# Reviewing a minibinder for UPF0102 protein HMPREF9071_1484

The binder covers a surface of loops, strands and part of a helix on UPF0102 protein HMPREF9071_1484, from Flavobacteriales. The site includes the target's C-terminal loop and mixes aromatic rings, aliphatic side chains, acidic groups and exposed backbone. All structures and binding effects described here are computed predictions, not experimental observations.

Target sequence: MAEHNDFGKESEEEAVLYLENLGYEILVRNFYWQSAEIDIIAKYNNILIIVEVKSRRSAYYGEPYSFVNPQKMKLLAKATNHYININNLDMEVRFDIISIIKNNTEHHLEHIEDAFYPF

Starting binder sequence: SERERELKAKFDRFYARAKELLAARDLEGFEALMAEQAAQFIEVQIFDPEYRAKYQELLRIYKRILREQ

Here is the predicted structure of the unmutated complex.
Amino acid sequence: MAEHNDFGKESEEEAVLYLENLGYEILVRNFYWQSAEIDIIAKYNNILIIVEVKSRRSAYYGEPYSFVNPQKMKLLAKATNHYININNLDMEVRFDIISIIKNNTEHHLEHIEDAFYPF
Amino acid sequence: SERERELKAKFDRFYARAKELLAARDLEGFEALMAEQAAQFIEVQIFDPEYRAKYQELLRIYKRILREQ
């Protein structure tokens, strides 16, 4: 739905502003390679930060498909490796989640550093 | 909630196994366990700082062992 796409884009914009305010350098947004998309690639303290932005309208536990799954992790790893290769980077990589809960009564952003590792 | 309690109990078993594998420096076993089970616990990290800290501890130890090789 168009409304759903707008919510996700607004959440991504909020995540970018949050990261920039903390001193992160935004390198790429919506990096796409071989069916994989990385929401945000950033740099901080010489660490390459791969950020998945997750927006929700509710703070409750319980969306079975609302999180990064093993297949998504493999795709993120492949896209990350490609980005590293084409830019000839030699940096530690960290995978973060930014979770944004936004509705009529709540607006919360949670930044989870080192939230997962694509094994 | 019952779902939350079940997820945390499952995490506790996962965490204990992960710690055992890391203590034994069984990186291949640890990587397999993480690939199989870790994604389901991202939700717990968002809502529970204690579980977030435990998950981050596992990754910190793993990354340290990798750097030693």

The 69-residue binder meets the target with its second and third helices. Each design is made from, and compared with, the working design, meaning the best one so far.

## Leucine in place of Glu31

Binder Glu31, in the second helix, lies against the target's last residue, Phe119. With leucine here, the modelled interaction gets weaker, and the mutation is dropped. No reliable bound arrangement emerges, so contacts cannot explain the loss.

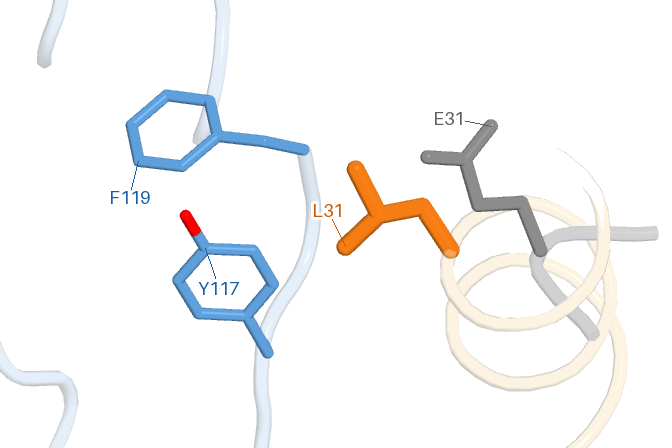
Leucine (orange) in place of binder Glu31 (gray), with target Tyr117 and Phe119 (blue). Each close-up shows one of several predicted models, with close polar atoms joined by dashes; only those that persist from model to model count as bonds in the text.

## Isoleucine in place of Ala39

Ala39, in the binder's second helix, touches target Asn69 and Pro70. Isoleucine leaves the modelled interaction about as strong as before, so alanine stays. The larger side chain keeps both contacts and also reaches target Val68 and Met73, but covering more surface brings no evident benefit.

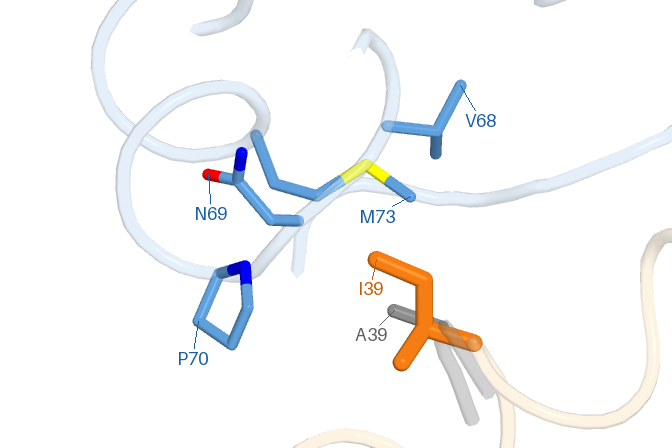
Isoleucine in place of binder Ala39, with target Val68, Asn69, Pro70 and Met73.

## Tyrosine in place of Glu31, histidine in place of Lys63

Binder Glu31 touches target Phe119, while Lys63, in the third helix, forms a salt bridge with target Asp114 and rests on Tyr117. Changing both makes the modelled interaction much weaker, and neither mutation is kept. The binder cannot be placed with confidence. Losing the lysine's charge is a plausible cause, though this pair does not separate the two effects.

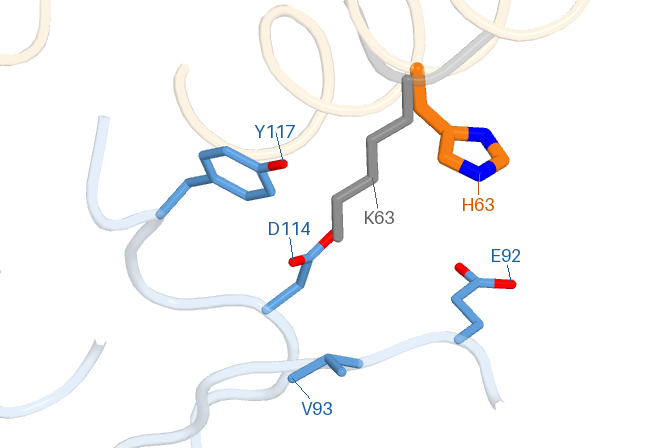
Histidine in place of binder Lys63, laid onto the earlier design's pose, with target Glu92, Val93, Asp114 and Tyr117.

## Glutamine in place of Ala38, valine in place of Gln45

In the binder's second helix, Ala38 has no consistent target contact, and Gln45 hydrogen-bonds to the backbone of target Ala115. The modelled interaction gets much stronger with these mutations, and both enter the working design.

Gln38 lies against target Met73 and Phe119 and hydrogen-bonds to the backbone of Tyr117, whereas Val45 only grazes target Ala115. Binder Ala35 also gains contact with target Phe119, and binder Ile46 and Phe47 with target Tyr65. Glutamine's reach and amide group offer a likely explanation, but this design alone cannot assign the credit.

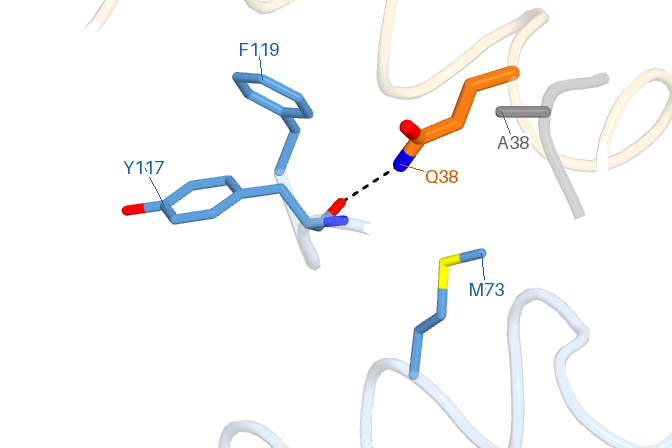
Glutamine in place of binder Ala38, with target Met73, Tyr117 and Phe119.

## Serine in place of Gln38, arginine in place of Phe47

Binder Gln38 engages target Met73, Phe119 and the Tyr117 backbone. Further along the same helix, Phe47 rests on target Arg56 and Tyr65. Replacing both weakens the modelled interaction, and the working design stands.

Ser38 scarcely reaches Met73 and Tyr117, and Arg47 keeps only Tyr65. Binder Phe30, Glu31 and Met34 lose target Phe119, although binder Ile42 gains target Phe116. Either the missing hydrogen bond or a positive charge near Arg56 could be responsible.

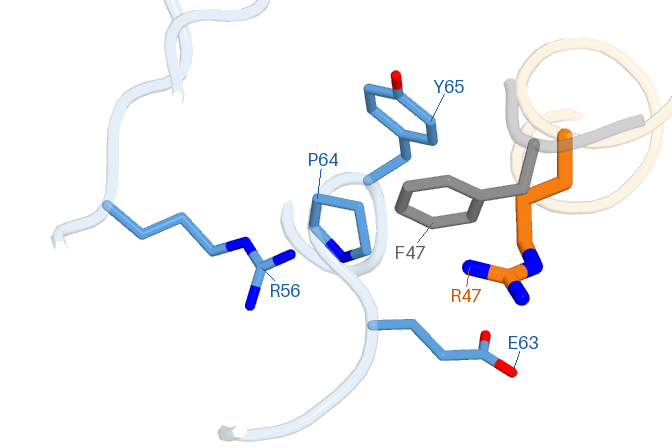
Arginine in place of binder Phe47, with target Arg56, Glu63, Pro64 and Tyr65.

## Isoleucine in place of Glu43, glutamate in place of Lys63

Glu43, in the binder's second helix, brushes target Tyr65. Binder Lys63 now hydrogen-bonds to the backbone of target Val93 as well as contacting Asp114 and Tyr117. This pair gives a much weaker modelled interaction and is set aside. There is no dependable pose to inspect. Repulsion between the new glutamate and Asp114 seems likely, but the isoleucine may contribute too.

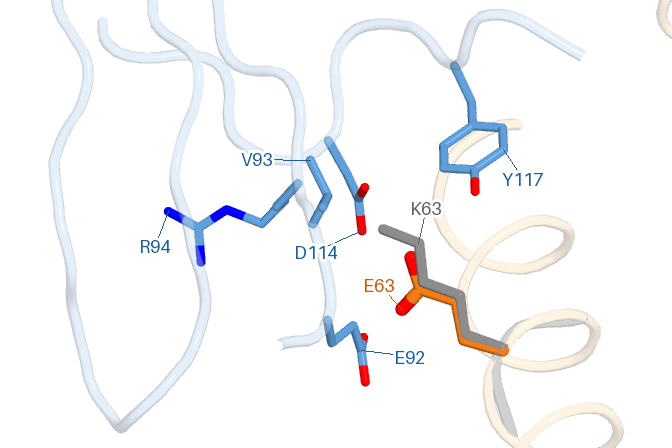
Glutamate in place of binder Lys63, laid onto the earlier design's pose, with target Glu92, Val93, Asp114 and Tyr117.

## Phenylalanine in place of Met34, serine in place of Gln38

Met34 and Gln38, a turn apart on the binder's second helix, both touch target Phe119, and Gln38 also engages target Met73 and Tyr117. The modelled interaction weakens sharply, so neither mutation is carried forward.

Both new side chains merely skim Tyr117. Binder Phe30, Glu31 and Ala35 lose Phe119, while binder Ile42 gains target Phe116. Together the mutations appear to loosen the fit around the target's C-terminus.

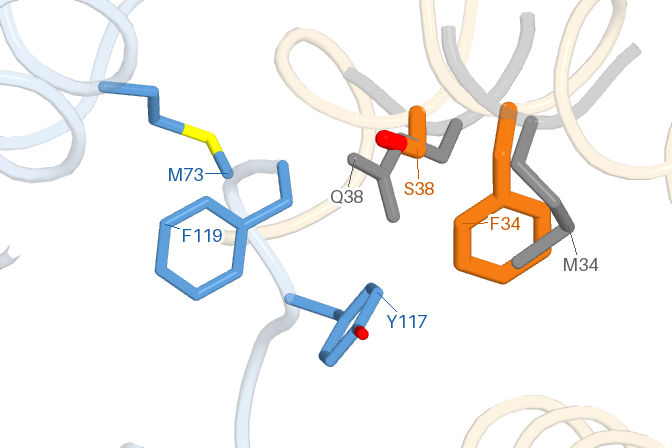
Serine in place of binder Gln38 and phenylalanine in place of Met34, with target Met73, Tyr117 and Phe119.

## Histidine in place of Lys63

Here the only residue changed is binder Lys63, the partner of target Val93, Asp114 and Tyr117. The modelled interaction gets weaker, and lysine remains. Histidine still lies against Tyr117 but makes neither the salt bridge nor the backbone hydrogen bond, probably because it is shorter and mostly uncharged at neutral pH.

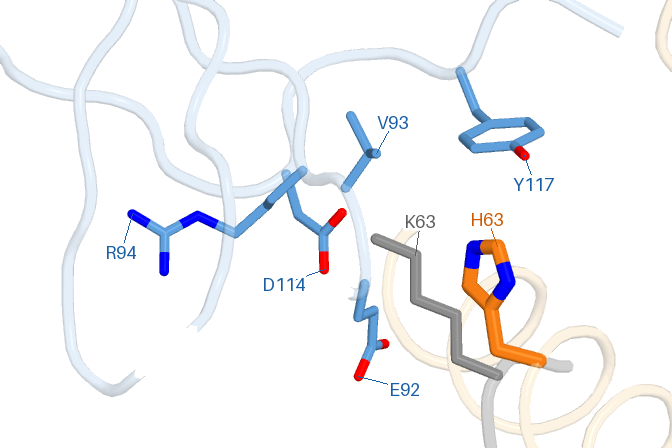
Histidine in place of binder Lys63, with target Val93, Asp114 and Tyr117.

## Methionine in place of Gln38

Binder Gln38 sits against target Met73 and Phe119 while bonding to the Tyr117 backbone. Methionine makes the modelled interaction much weaker and is not kept. It finds no lasting target contact, and binder Leu59 loses target Asp114. Methionine is close to glutamine in size but lacks the amide, suggesting that length alone cannot satisfy this position.

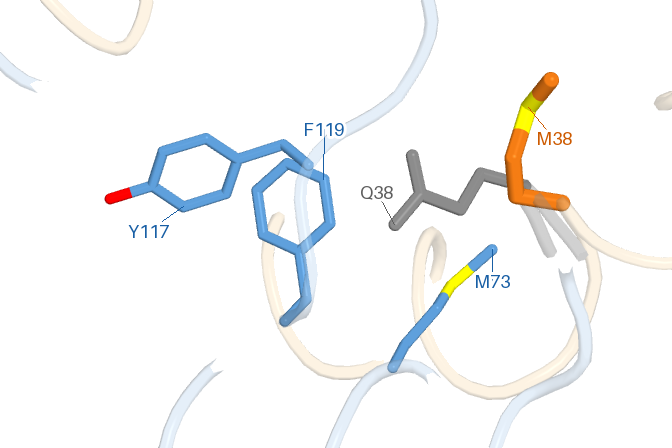
Methionine in place of binder Gln38, with target Met73, Tyr117 and Phe119.

## Valine in place of Ile46

Ile46, in the binder's second helix, nestles against target Tyr65, Ile97 and Ile112. The strength of the modelled interaction hardly changes with valine, and isoleucine stays. Val46 touches target Phe67 and Ile112, while binder Phe47 loses Tyr65. This hydrophobic patch seems to accommodate either branched side chain.

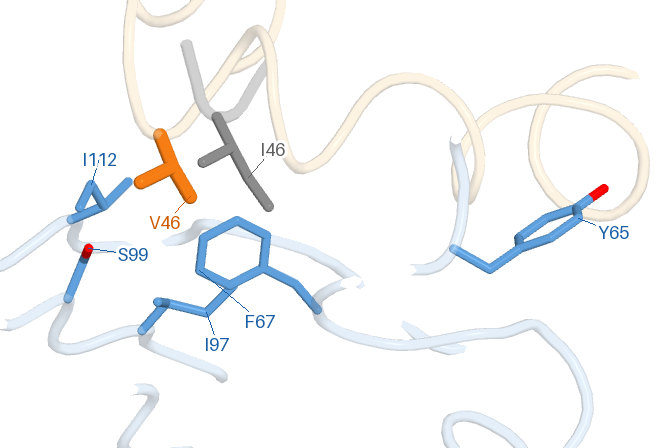
Valine in place of binder Ile46, with target Tyr65, Phe67, Ile97 and Ile112.

## Tryptophan in place of Glu43

Binder Glu43 makes only glancing contact with target Tyr65. Tryptophan yields a weaker modelled interaction and is dropped. Its rings reach target Tyr61, Pro64 and Phe67, but binder Ile46 and Phe47 both lose Tyr65. The bulky side chain may gain its own contacts at the expense of the surrounding fit.

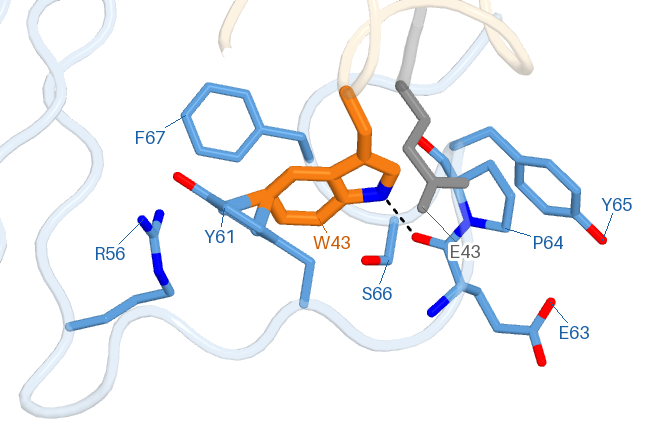
Tryptophan in place of binder Glu43, with target Tyr61, Pro64, Tyr65 and Phe67.

## Glutamate in place of Lys63

This single mutation reverses the charge of binder Lys63, which pairs with target Asp114 and contacts Val93 and Tyr117. The modelled interaction becomes much weaker, leaving the working design unchanged. No trustworthy pose results, but repulsion from Asp114 would explain why an acid costs more here than histidine does.

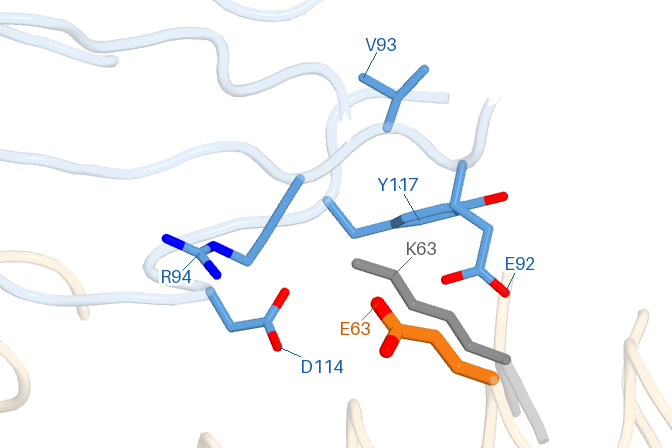
Glutamate in place of binder Lys63, with target Glu92, Val93, Asp114 and Tyr117.

## Histidine in place of Phe47

The ring of binder Phe47 leans on target Arg56 and Tyr65. With histidine, the modelled interaction holds roughly steady, and phenylalanine is retained. His47 only brushes Arg56. However, binder Glu43 settles against Tyr65 and hydrogen-bonds to its backbone, and binder Tyr55 gains target Ala115, which may offset the loss.

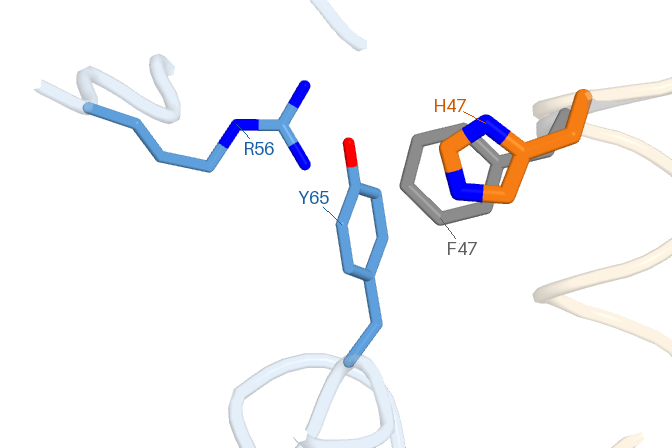
Histidine in place of binder Phe47, with target Arg56 and Tyr65.

## Serine in place of Gln38

Serine now appears alone at binder position 38, where glutamine contacts target Met73, Phe119 and the Tyr117 backbone. The result is a weaker modelled interaction, so glutamine stays.

Ser38 just grazes Tyr117, without the hydrogen bond. Binder Phe30, Glu31 and Met34 lose Phe119, while binder Ala39 gains Met73 and binder Ile42 gains target Ile97 and Phe116. Taken with the methionine result, this suggests that the position needs both reach and a hydrogen-bonding group.

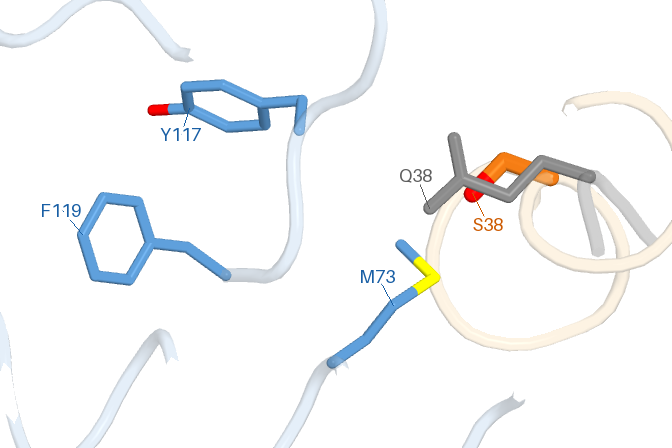
Serine in place of binder Gln38, with target Met73, Tyr117 and Phe119.

## Phenylalanine in place of Tyr55

Tyr55, in the binder's third helix, lies against target Phe116 and hydrogen-bonds to the Tyr117 backbone. Removing its hydroxyl makes the modelled interaction stronger, and phenylalanine joins the working design.

Phe55 rests on target Ala115 and Phe116. Binder Ala39 gains target Asn69 and Met73, and binder Ile42 gains Phe116, while binder Phe30, Glu31 and Met34 lose target Phe119. A plain ring may suit these nonpolar neighbours better, since a hydrogen bond does not always repay the cost of taking a hydroxyl out of water.

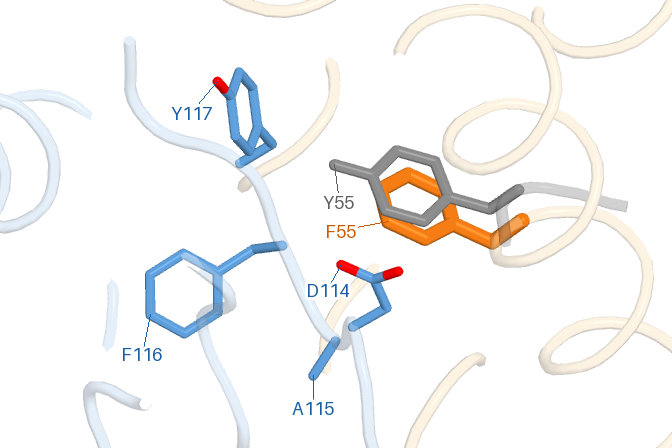
Phenylalanine in place of binder Tyr55, with target Asp114, Ala115, Phe116 and Tyr117.

## Leucine in place of Val44

Val44, in the binder's second helix, only skims target Tyr61. The modelled interaction gets stronger with leucine, which is carried forward. Leu44 has no persistent target contact, so contacts do not explain the gain. Leucine generally favors helices more than valine does and might steady this one.

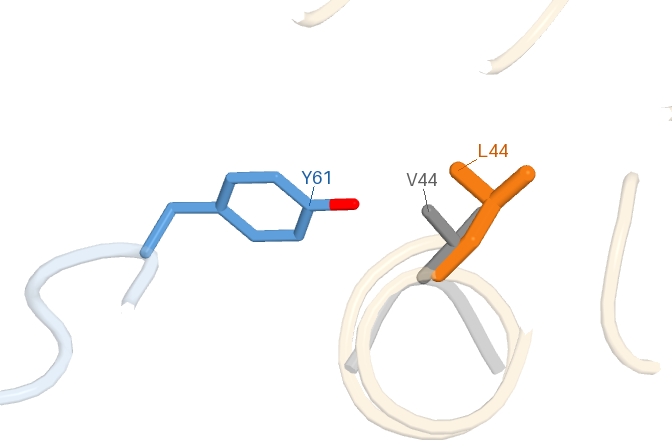
Leucine in place of binder Val44, with target Tyr61.

## The final design

The best design overall has glutamine in place of Ala38, leucine in place of Val44, valine in place of Gln45 and phenylalanine in place of Tyr55. Its modelled interaction is much stronger than that of the starting binder, and its interface is predicted with confidence.

Final binder sequence: SERERELKAKFDRFYARAKELLAARDLEGFEALMAEQQAQFIELVIFDPEYRAKFQELLRIYKRILREQ

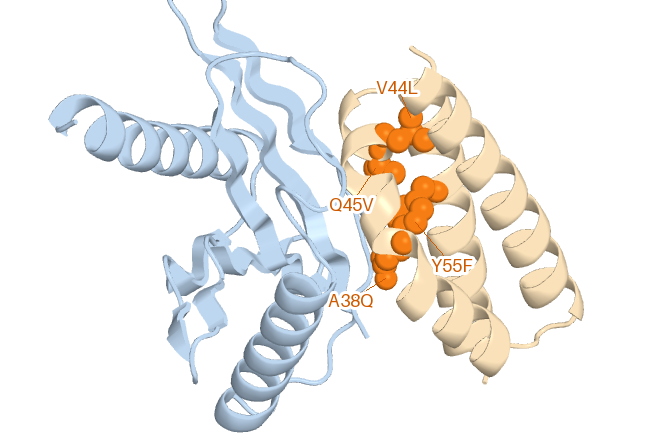
The whole final complex, with the target pale blue, the binder pale orange and the side chains that differ from the start as orange spheres.

## What this target wants from a binder

The predictions most clearly favor two long polar side chains on the binder. Gln38 reaches the backbone of target Tyr117 while resting on Met73, and Lys63 pairs with target Asp114 and the Val93 backbone. They also favor phenylalanine over tyrosine at binder position 55, against target Ala115 and Phe116, and leucine over valine at 44. Binder Val45 is retained, though its own contribution is unknown.

Binder Ile42 and Ile46 cover nonpolar surface, including target Val68, Ile97 and Ile112. Binder Arg52, Arg67 and Glu43 form salt bridges with target Glu110, Glu92 and Arg56, respectively, though no design isolates those bridges. Isoleucine at binder position 39, valine at 46 and histidine at 47 each appear tolerated where tried.

The predictions argue against serine or methionine at binder position 38, histidine and especially glutamate at 63, tryptophan at 43 and leucine at 31. Extra contact alone does not reliably strengthen the modelled interaction, so it is best pursued with the polar contacts of Gln38 and Lys63 left intact.